# Editing a nanobody against a bacterial Gfo/Idh/MocA-like protein

The target is a bacterial Gfo/Idh/MocA-like oxidoreductase N-terminal domain-containing protein.

Target sequence: MNNKRLGIGFIGGGFITRFHIQSLLAVRDVDVIGVMSKTLKSAEESADLANQIGVGDNAKAYKSITDMIADPKINALWVCSPNFARIETFEEIANAISSGKR

Starting nanobody binder, numbered sequentially along its chain: QLQLVESGGGLVQPGGSLRLSCEASGFTISNNGMGWYRQAPGKQRELVAFIFDSGSTIYADSVKGRFTISRDNAKNTVYLQMNSLRPEDTAIYYCAKGRQRGGIFFLSGYAYWGKGTPVTVSS

Predicted starting complex, target first:
Amino acid sequence: MNNKRLGIGFIGGGFITRFHIQSLLAVRDVDVIGVMSKTLKSAEESADLANQIGVGDNAKAYKSITDMIADPKINALWVCSPNFARIETFEEIANAISSGKR
Amino acid sequence: QLQLVESGGGLVQPGGSLRLSCEASGFTISNNGMGWYRQAPGKQRELVAFIFDSGSTIYADSVKGRFTISRDNAKNTVYLQMNSLRPEDTAIYYCAKGRQRGGIFFLSGYAYWGKGTPVTVSS
Repeated sequence: MNNKRLGIGFIGGGFITRFHIQSLLAVRDVDVIGVMSKTLKSAEESADLANQIGVGDNAKAYKSITDMIADPKINALWVCSPNFARIETFEEIANAISSGKR
Repeated sequence: QLQLVESGGGLVQPGGSLRLSCEASGFTISNNGMGWYRQAPGKQRELVAFIFDSGSTIYADSVKGRFTISRDNAKNTVYLQMNSLRPEDTAIYYCAKGRQRGGIFFLSGYAYWGKGTPVTVSS
């Protein structure tokens, strides 16, 4: 039952992210590992929320998507910001999901 | 079983055009992210173009404006239209099934790759 948990990295630190973090209270075997946002402050606030309500696994703000992909605890990215769809950002994600063996 | 079969590669002169096809079986392409990647000798495999399950597309800067990814859901086939080809586009081109659904991208597990179709752009 506890062999593999889903570790989520959120891309976006605003209302949508905080809404999804709160919804994870109803979901088993999922942890919030981190948040990345345009502003470090909003990423920190959202990561702090996850820890405060008990769905975080020492969640922290990340400076870049590259750092999130490199973290072995993060095995899913949840894109919650409409303005994060720059080619470089999605290029990193597309490469990661296509290589399979991060 | 999942299968991706690329076709349409070949030898073409600079400035020419090719259309690559990727026929998928064993899964429905419209429920998945799909991508075209390429690997030139001695280089890492790089993204060329990606189409999300929503139909939205992204392109590598090096091909933007010259290449177009598209799909035909009825034929379960993804295409790459390559125009204004340059010698630096020479590579083996691979179709891949990405692990993407909605806003969630899964970073673990296997992506499925085709065997590739070679493209050579040379005088």

All structures and changes in binding described here are computed predictions rather than laboratory measurements.

## Phenylalanine 50 to asparagine, glycine 98 to phenylalanine, arginine 99 to leucine

Consider these three binder edits together. Relative to the parent, meaning the best design so far, predicted affinity is neither raised nor lowered, and the edits are dropped. In CDR3, Phe98 packs against target Ile97, which glycine only grazes, while position 99 stays out of steady contact. In CDR2, Asn50 gives up a faint contact with target Ala94. The effects may be small or may cancel.

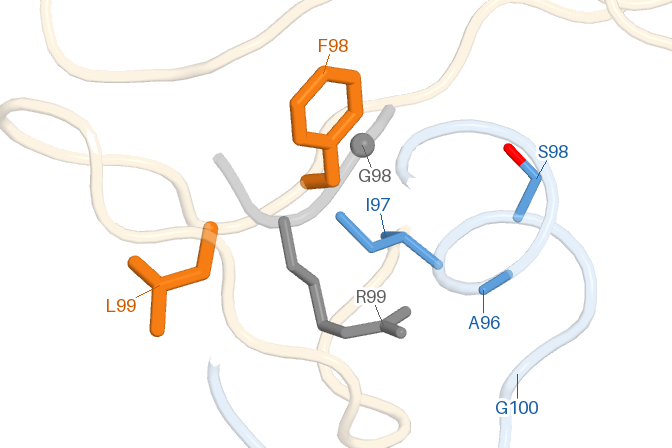
Glycine 98 to phenylalanine and arginine 99 to leucine near target Ile97 and Ser98, with old side chains gray, new ones orange and target residues blue. Here and below, any dashes link polar atoms that lie close in one sampled model; only those that persist from model to model count as bonds in the text.

## Phenylalanine 52 to leucine, tyrosine 110 to phenylalanine

If this pair is tested, it is predicted to come out ahead of the parent, and both edits are carried forward. The contacts do not explain the gain. Leu52 in CDR2 loses the packing of phenylalanine against target Phe90, and neither ring at CDR3 position 110 steadily touches the target.

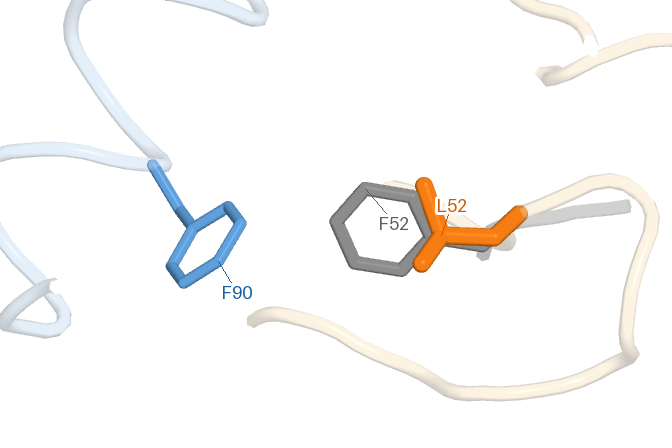
Phenylalanine 52 to leucine beside target Phe90.

## Isoleucine 58 to methionine, alanine 111 to leucine

The predicted consequence of these edits is preserved binding, so the parent stays. In CDR2, Met58 keeps target Ile87 but trades Phe90 for Phe84. In CDR3, Leu111 lies against target Phe90 and Ala94, whereas alanine brushes Ile97 and Ser98. The binder shifts, bringing its Phe50 and Phe110 onto target Phe90 and taking its Trp113 off target Ser98. Hydrophobic contact seems to be redistributed without net benefit.

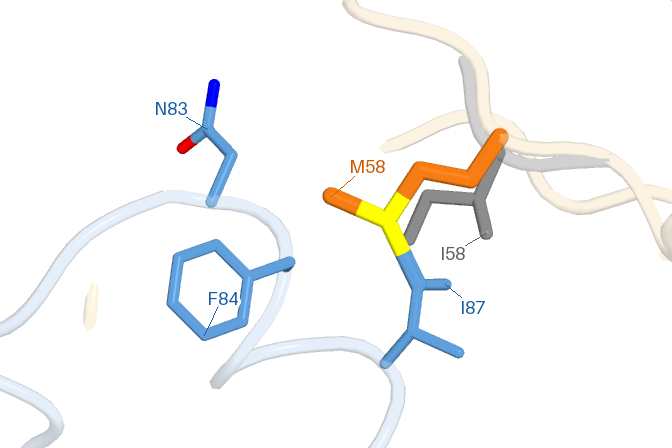
Isoleucine 58 to methionine near target Phe84 and Ile87, with the old binder laid onto the new pose.

## Glycine 33 to alanine, serine 54 to aspartate, glycine 98 to isoleucine, serine 108 to glycine

In models of the complex, this variant binds more favorably than the parent and replaces it. Ala33 in CDR1 now rests on target Phe90, Ile98 spans target Phe90 and Ile97, and Asp54 in CDR2 forms a salt bridge with target Arg86. The residues they replace make no steady contact. Gly108 merely exchanges a light touch on target Asn75 for one on Arg102, and binder Phe105 leaves target Ile97.

Covering the nonpolar face of this target helix and pairing its arginine are both plausible sources of the gain, although the trial isolates neither.

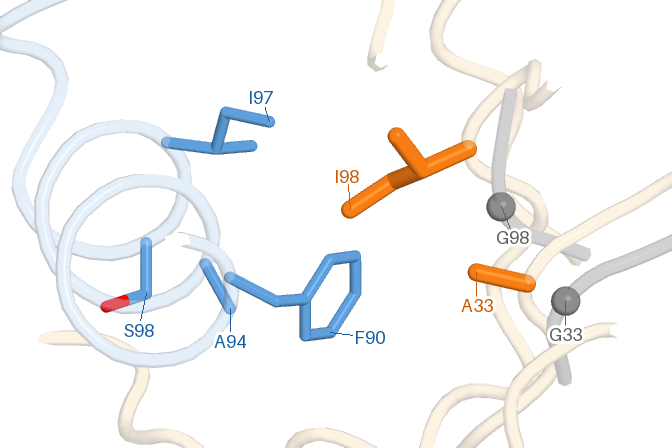
Glycine 98 to isoleucine and glycine 33 to alanine near target Phe90, Ala94 and Ile97.

## Aspartate 54 to tryptophan, isoleucine 58 to phenylalanine, phenylalanine 105 to leucine

Taken together, these edits leave predicted affinity about where it is and are not kept. The binder adopts a different pose. Trp54 loses the salt bridge to target Arg86, and Phe58 leaves the helix for target Ile11, Ile65 and Val79. In CDR3, Leu105 retains a backbone hydrogen bond to target Leu77 but sheds the packing on Val79, Phe90 and Ile93. The tie therefore says little about what the parent's pose tolerates.

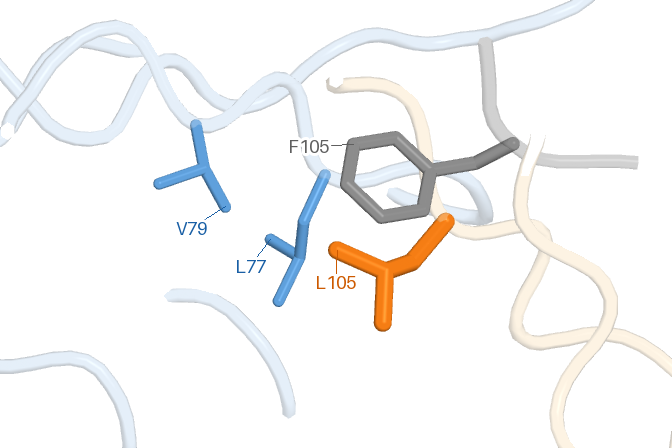
Phenylalanine 105 to leucine near target Leu77 and Val79, with the old binder laid onto the new pose.

## Alanine 33 to leucine, serine 56 to threonine, phenylalanine 106 to tyrosine, leucine 107 to valine

If tested, this combination is expected to fall far behind the parent, which is retained. Leu33 only skims target Phe90, suggesting that alanine fits better, and Thr56 loses a marginal contact with target Ile87. In CDR3, Tyr106 keeps target Ala76 but loses Leu6, perhaps because a hydroxyl suits these nonpolar strand residues poorly. Val107 keeps the backbone bond to target Asn75 and adds packing on Ile69, Ile74 and Ile97, so new contacts can accompany a large loss.

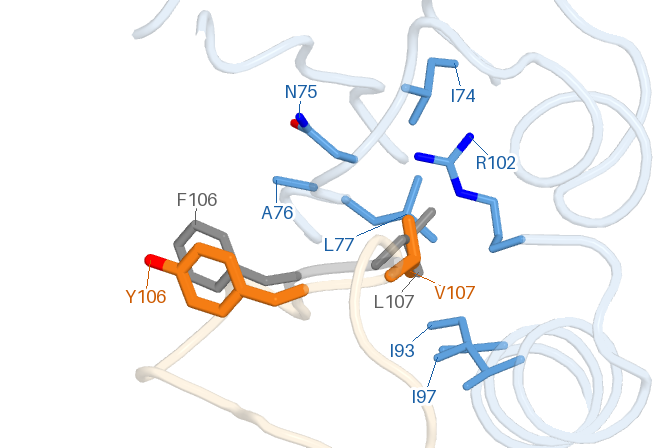
Leucine 107 to valine and phenylalanine 106 to tyrosine near target Asn75, Ala76 and Leu77.

## Phenylalanine 105 to tyrosine

The computed consequence of phenylalanine 105 to tyrosine is weakened binding, and the edit is set aside. Tyr105 holds the backbone bond to target Leu77 and the packing on Val79 and Phe90, but loses Ile93 as the pose shifts. In this parent, the added hydroxyl may be hard to accommodate between the target's strand and helix.

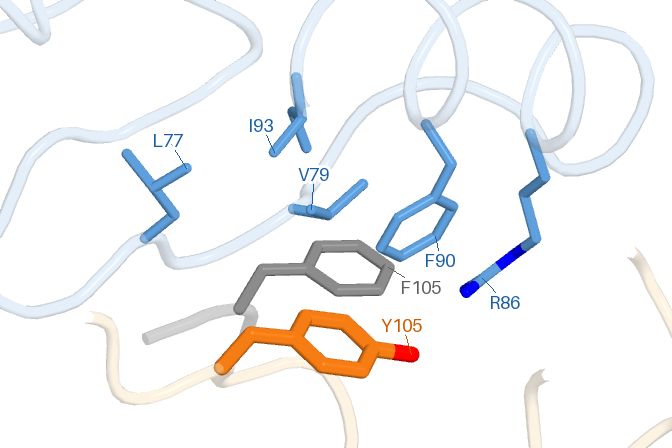
Phenylalanine 105 to tyrosine among target Val79, Phe90 and Ile93.

## Aspartate 54 to threonine, serine 56 to aspartate, leucine 107 to glycine, phenylalanine 110 to leucine

In the modelled complex, this variant binds far less favorably than the parent and is discarded. Thr54 cannot form the salt bridge with target Arg86. Gly107 loses both the backbone bond to target Asn75 and leucine's packing on Asn75, Leu77 and Arg102. Asp56 settles against target Ile87, and Leu110 reaches target Ile69, Leu77, Ile97 and Arg102, but these additions apparently do not compensate.

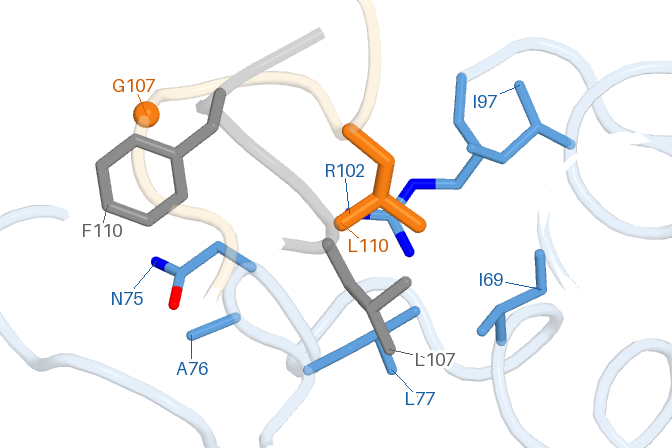
Leucine 107 to glycine and phenylalanine 110 to leucine near target Asn75, Leu77 and Arg102, with the old binder laid onto the new pose.

## Glycine 108 to serine

Consider glycine 108 to serine, a return to the starting residue. Predicted affinity is essentially unchanged, and glycine stays. A glancing contact moves from target Arg102 back to Asn75. This suggests that the earlier gain from four edits comes from among binder positions 33, 54 and 98.

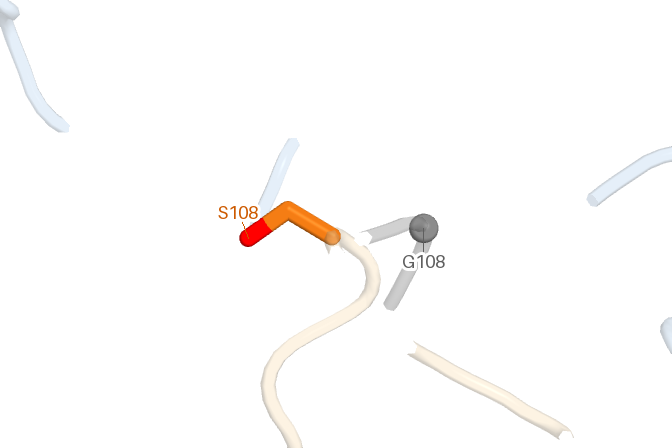
Glycine 108 to serine, with no target residue close enough to be drawn.

## Leucine 52 to phenylalanine, isoleucine 98 to glycine

If these two reversions are tested, they are predicted to trail the parent by a wide margin, so neither is kept. Leu52, which does lie against target Phe90 in this parent, gives way to a ring that only grazes target Val79. Gly98 loses the packing on target Phe90 and Ile97, and the pose shifts. Uncovering the helix is a likely cause, though each edit's share is unknown.

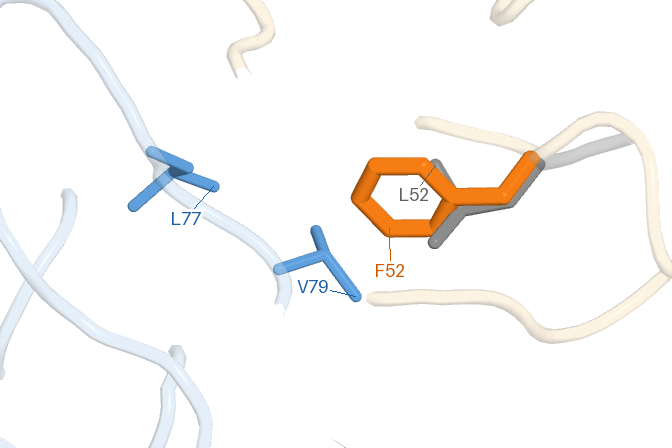
Leucine 52 to phenylalanine near target Leu77 and Val79, with the old binder laid onto the new pose.

## Isoleucine 58 to threonine

The predicted consequence of isoleucine 58 to threonine is strengthened binding, and this variant becomes the parent. Isoleucine packs against target Ile87, Phe90 and Glu91. Threonine keeps the Ile87 contact and hydrogen bonds to Glu91, while binder Leu52 also gains target Ile87. With both a methyl and a hydroxyl, threonine appears well matched to this boundary between nonpolar and charged surface.

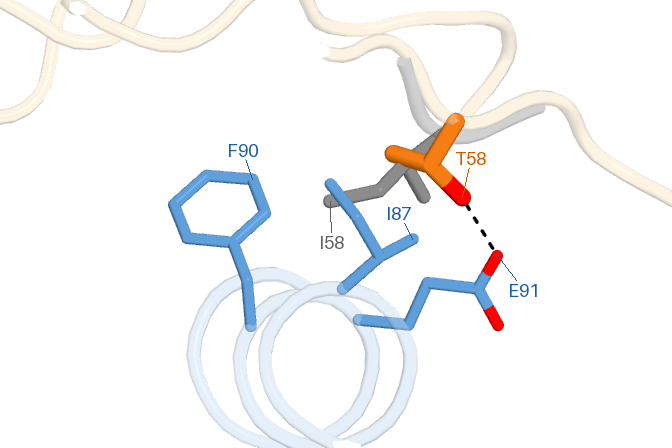
Isoleucine 58 to threonine beside target Ile87, Phe90 and Glu91.

## Alanine 33 to proline, leucine 107 to glutamate

Modelled with the target, this variant binds much less favorably than the parent and is dropped. Pro33 still meets target Phe90. Glu107 keeps the backbone bond to target Asn75 and gains a salt bridge with Lys4, but abandons Ile69, Leu77, Ile97 and Arg102. Elsewhere, binder Ile98 loses target Phe90. The salt bridge is probably a poor exchange for hydrophobic packing, although proline may also strain CDR1.

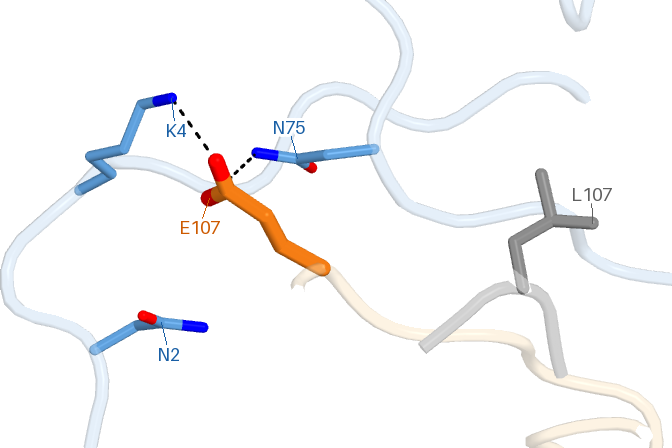
Leucine 107 to glutamate near target Lys4 and Asn75, with the old binder laid onto the new pose.

## Phenylalanine 105 to tyrosine, glycine 109 to glutamate, alanine 111 to isoleucine

Consider these three CDR3 edits. Predicted affinity is raised, and all are carried forward. Ile111 adds packing on target Ile97, and Glu109 comes just within reach of target Lys4, where the old residues make no steady contact. Tyr105 now preserves phenylalanine's contacts, including target Ile93. Since tyrosine alone is unfavorable in an earlier parent, either its new surroundings accommodate it or the other edits outweigh its cost.

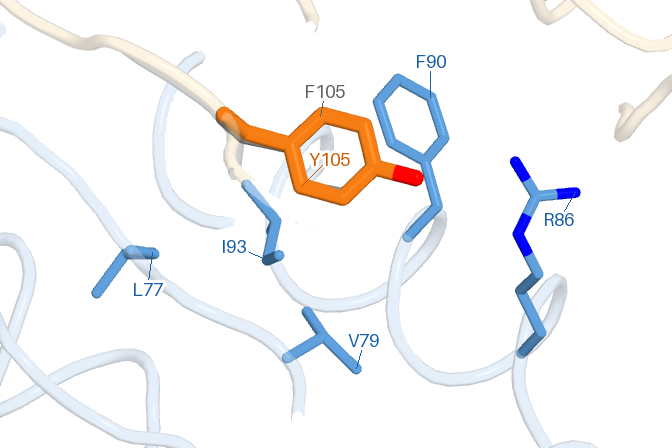
Phenylalanine 105 to tyrosine among target Leu77, Val79, Phe90 and Ile93.

## Serine 56 to phenylalanine, threonine 58 to serine, glycine 102 to tyrosine, tyrosine 105 to phenylalanine

If tested, this set is expected to finish far behind the parent, which stays. Phe56 gains packing on target Ile87, Phe105 adds target Thr89, and Tyr102 only brushes target Trp78. Ser58, however, loses target Phe90 and the hydrogen bond to Glu91. The binder's framework Tyr37 also loses its hydrogen bond to the backbone of target Ala94 and its contact with Ser98. These losses plausibly outweigh the added aromatic packing.

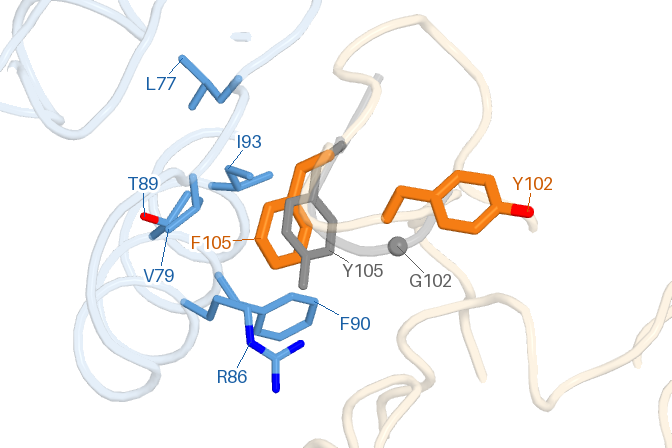
Tyrosine 105 to phenylalanine and glycine 102 to tyrosine, with target Val79, Arg86, Thr89 and Phe90.

## Aspartate 53 to glutamate

The computed consequence of aspartate 53 to glutamate is greatly weakened binding, so aspartate remains. Either side chain at this CDR2 position forms a salt bridge with target Arg86, and binder Leu107 even gains target Arg102. The contacts do not explain the loss, though the longer side chain may make the bridge with poorer geometry.

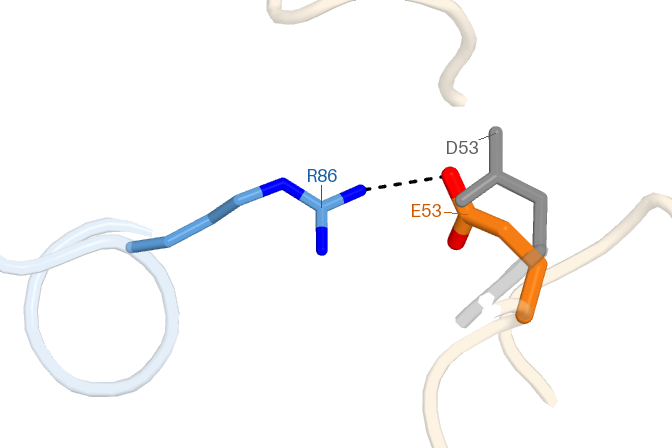
Aspartate 53 to glutamate beside target Arg86.

## Alanine 33 to glycine, tyrosine 105 to phenylalanine

In models of the complex, this double reversion binds less favorably than the parent and is not adopted. Gly33 loses target Phe90, while Phe105 adds target Arg86 and Thr89. The pose shifts, moving the binder's framework Tyr37 and Leu47 from target Ala94 toward Phe90. The Tyr37 hydrogen bond disappears in both trials that restore Phe105, hinting that Tyr105 helps seat this parent, but neither trial isolates it.

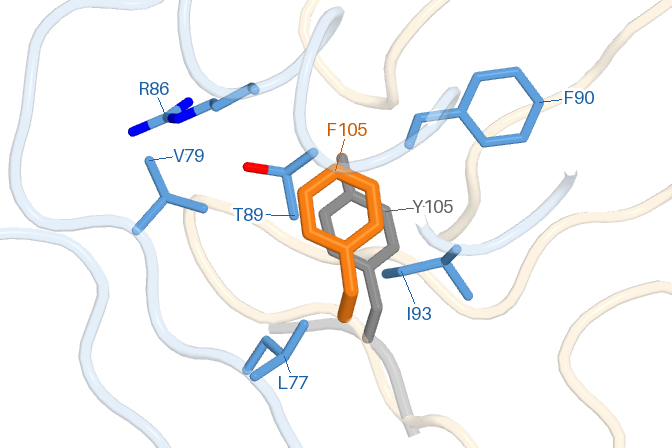
Tyrosine 105 to phenylalanine among target Arg86, Thr89, Phe90 and Ile93.

## Aspartate 53 to arginine, aspartate 54 to serine, glycine 103 to tyrosine

Considered together, these edits sharply lower predicted affinity, and the parent stands. Arg53 and Ser54 both lose the salt bridge to target Arg86, which the new arginine may also repel. Binder Ala33 and Phe50 come away from target Phe90. In CDR3, Tyr103 keeps glycine's backbone bond to target Val79 and adds packing on Val79 and Phe84, apparently too little to offset the losses along the helix.

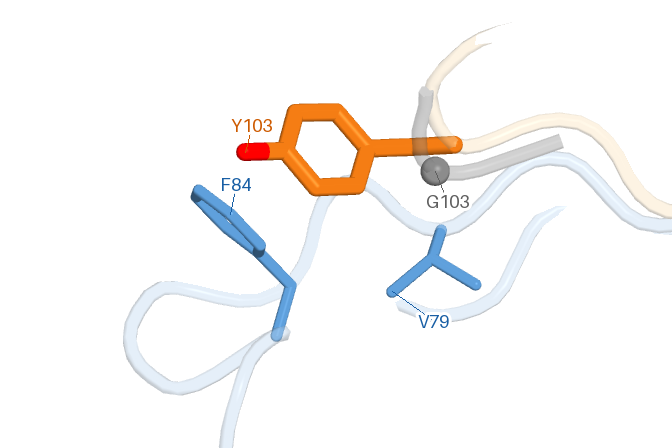
Glycine 103 to tyrosine near target Val79 and Phe84.

## Leucine 52 to tryptophan, aspartate 53 to serine, threonine 57 to valine, glycine 108 to leucine

If this variant is tested, it is predicted to fall far short of the parent, so it is discarded. Trp52 keeps target Phe90 and trades Ile87 for Ile93, while Ser53 loses the bridge to target Arg86. Val57 makes no steady contact, and Leu108 rests on target Asn75. Binder Ala33 and Phe50 lose target Phe90, and Thr58 its bond to target Glu91. Both the missing charge and crowding by tryptophan could contribute.

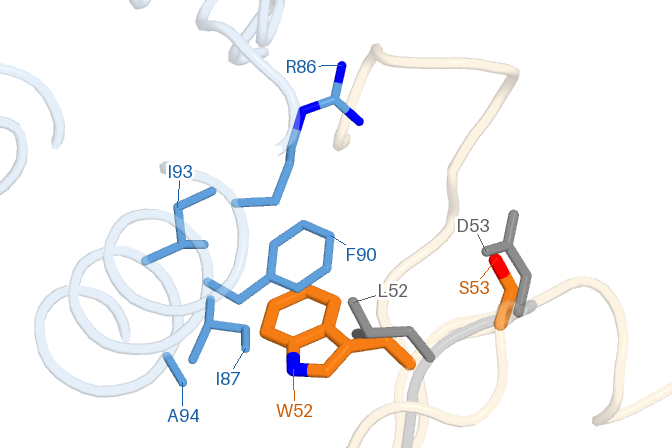
Leucine 52 to tryptophan and aspartate 53 to serine near target Arg86, Ile87, Phe90 and Ile93.

## The resulting design and what the target favors

The best design is the parent established by phenylalanine 105 to tyrosine, glycine 109 to glutamate and alanine 111 to isoleucine. It also inherits Ala33, Leu52, Asp54, Thr58, Ile98, Gly108 and Phe110. Its interface is modelled with confidence, and it is predicted to bind far better than the starting nanobody.

Final sequence: QLQLVESGGGLVQPGGSLRLSCEASGFTISNNAMGWYRQAPGKQRELVAFILDDGSTTYADSVKGRFTISRDNAKNTVYLQMNSLRPEDTAIYYCAKIRQRGGIYFLGEFIYWGKGTPVTVSS

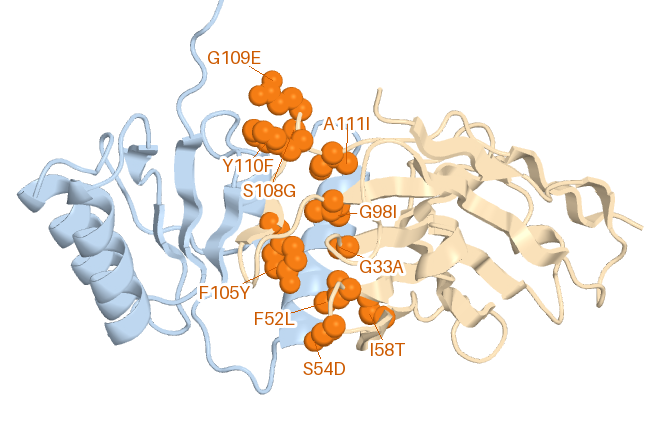
The whole final complex, with the target pale blue, the binder pale orange and side chains that differ from the start as orange spheres.

The predictions favor nonpolar cover over target Ile87, Phe90, Ile93 and Ile97. The binder supplies it with a small Ala33, aliphatic Leu52, Ile98 and Ile111, and aromatic rings at 50, 105 and 113. The choice between phenylalanine and tyrosine at 105 appears to depend on context. Polar partners border this patch: Asp53 and Asp54 for target Arg86, Thr58 for target Glu91, and Tyr37 for the backbone of target Ala94.

They also favor a CDR3 that runs along the target's strand, with binder positions 103, 105 and 107 bonding backbone to backbone with target Val79, Leu77 and Asn75. Hydrophobic Ile104, Phe106 and Leu107 in the binder add packing there, while position 108 accepts glycine or serine.

The clearest edit to avoid is replacing binder Asp53, where even glutamate is strongly disfavored. Evidence from combined edits also argues against shortening or charging Leu107, stripping the side chain from 33 or 98, and adding bulk at 33 or 52. Extra contacts are a poor guide to predicted binding when they come at the expense of these interactions.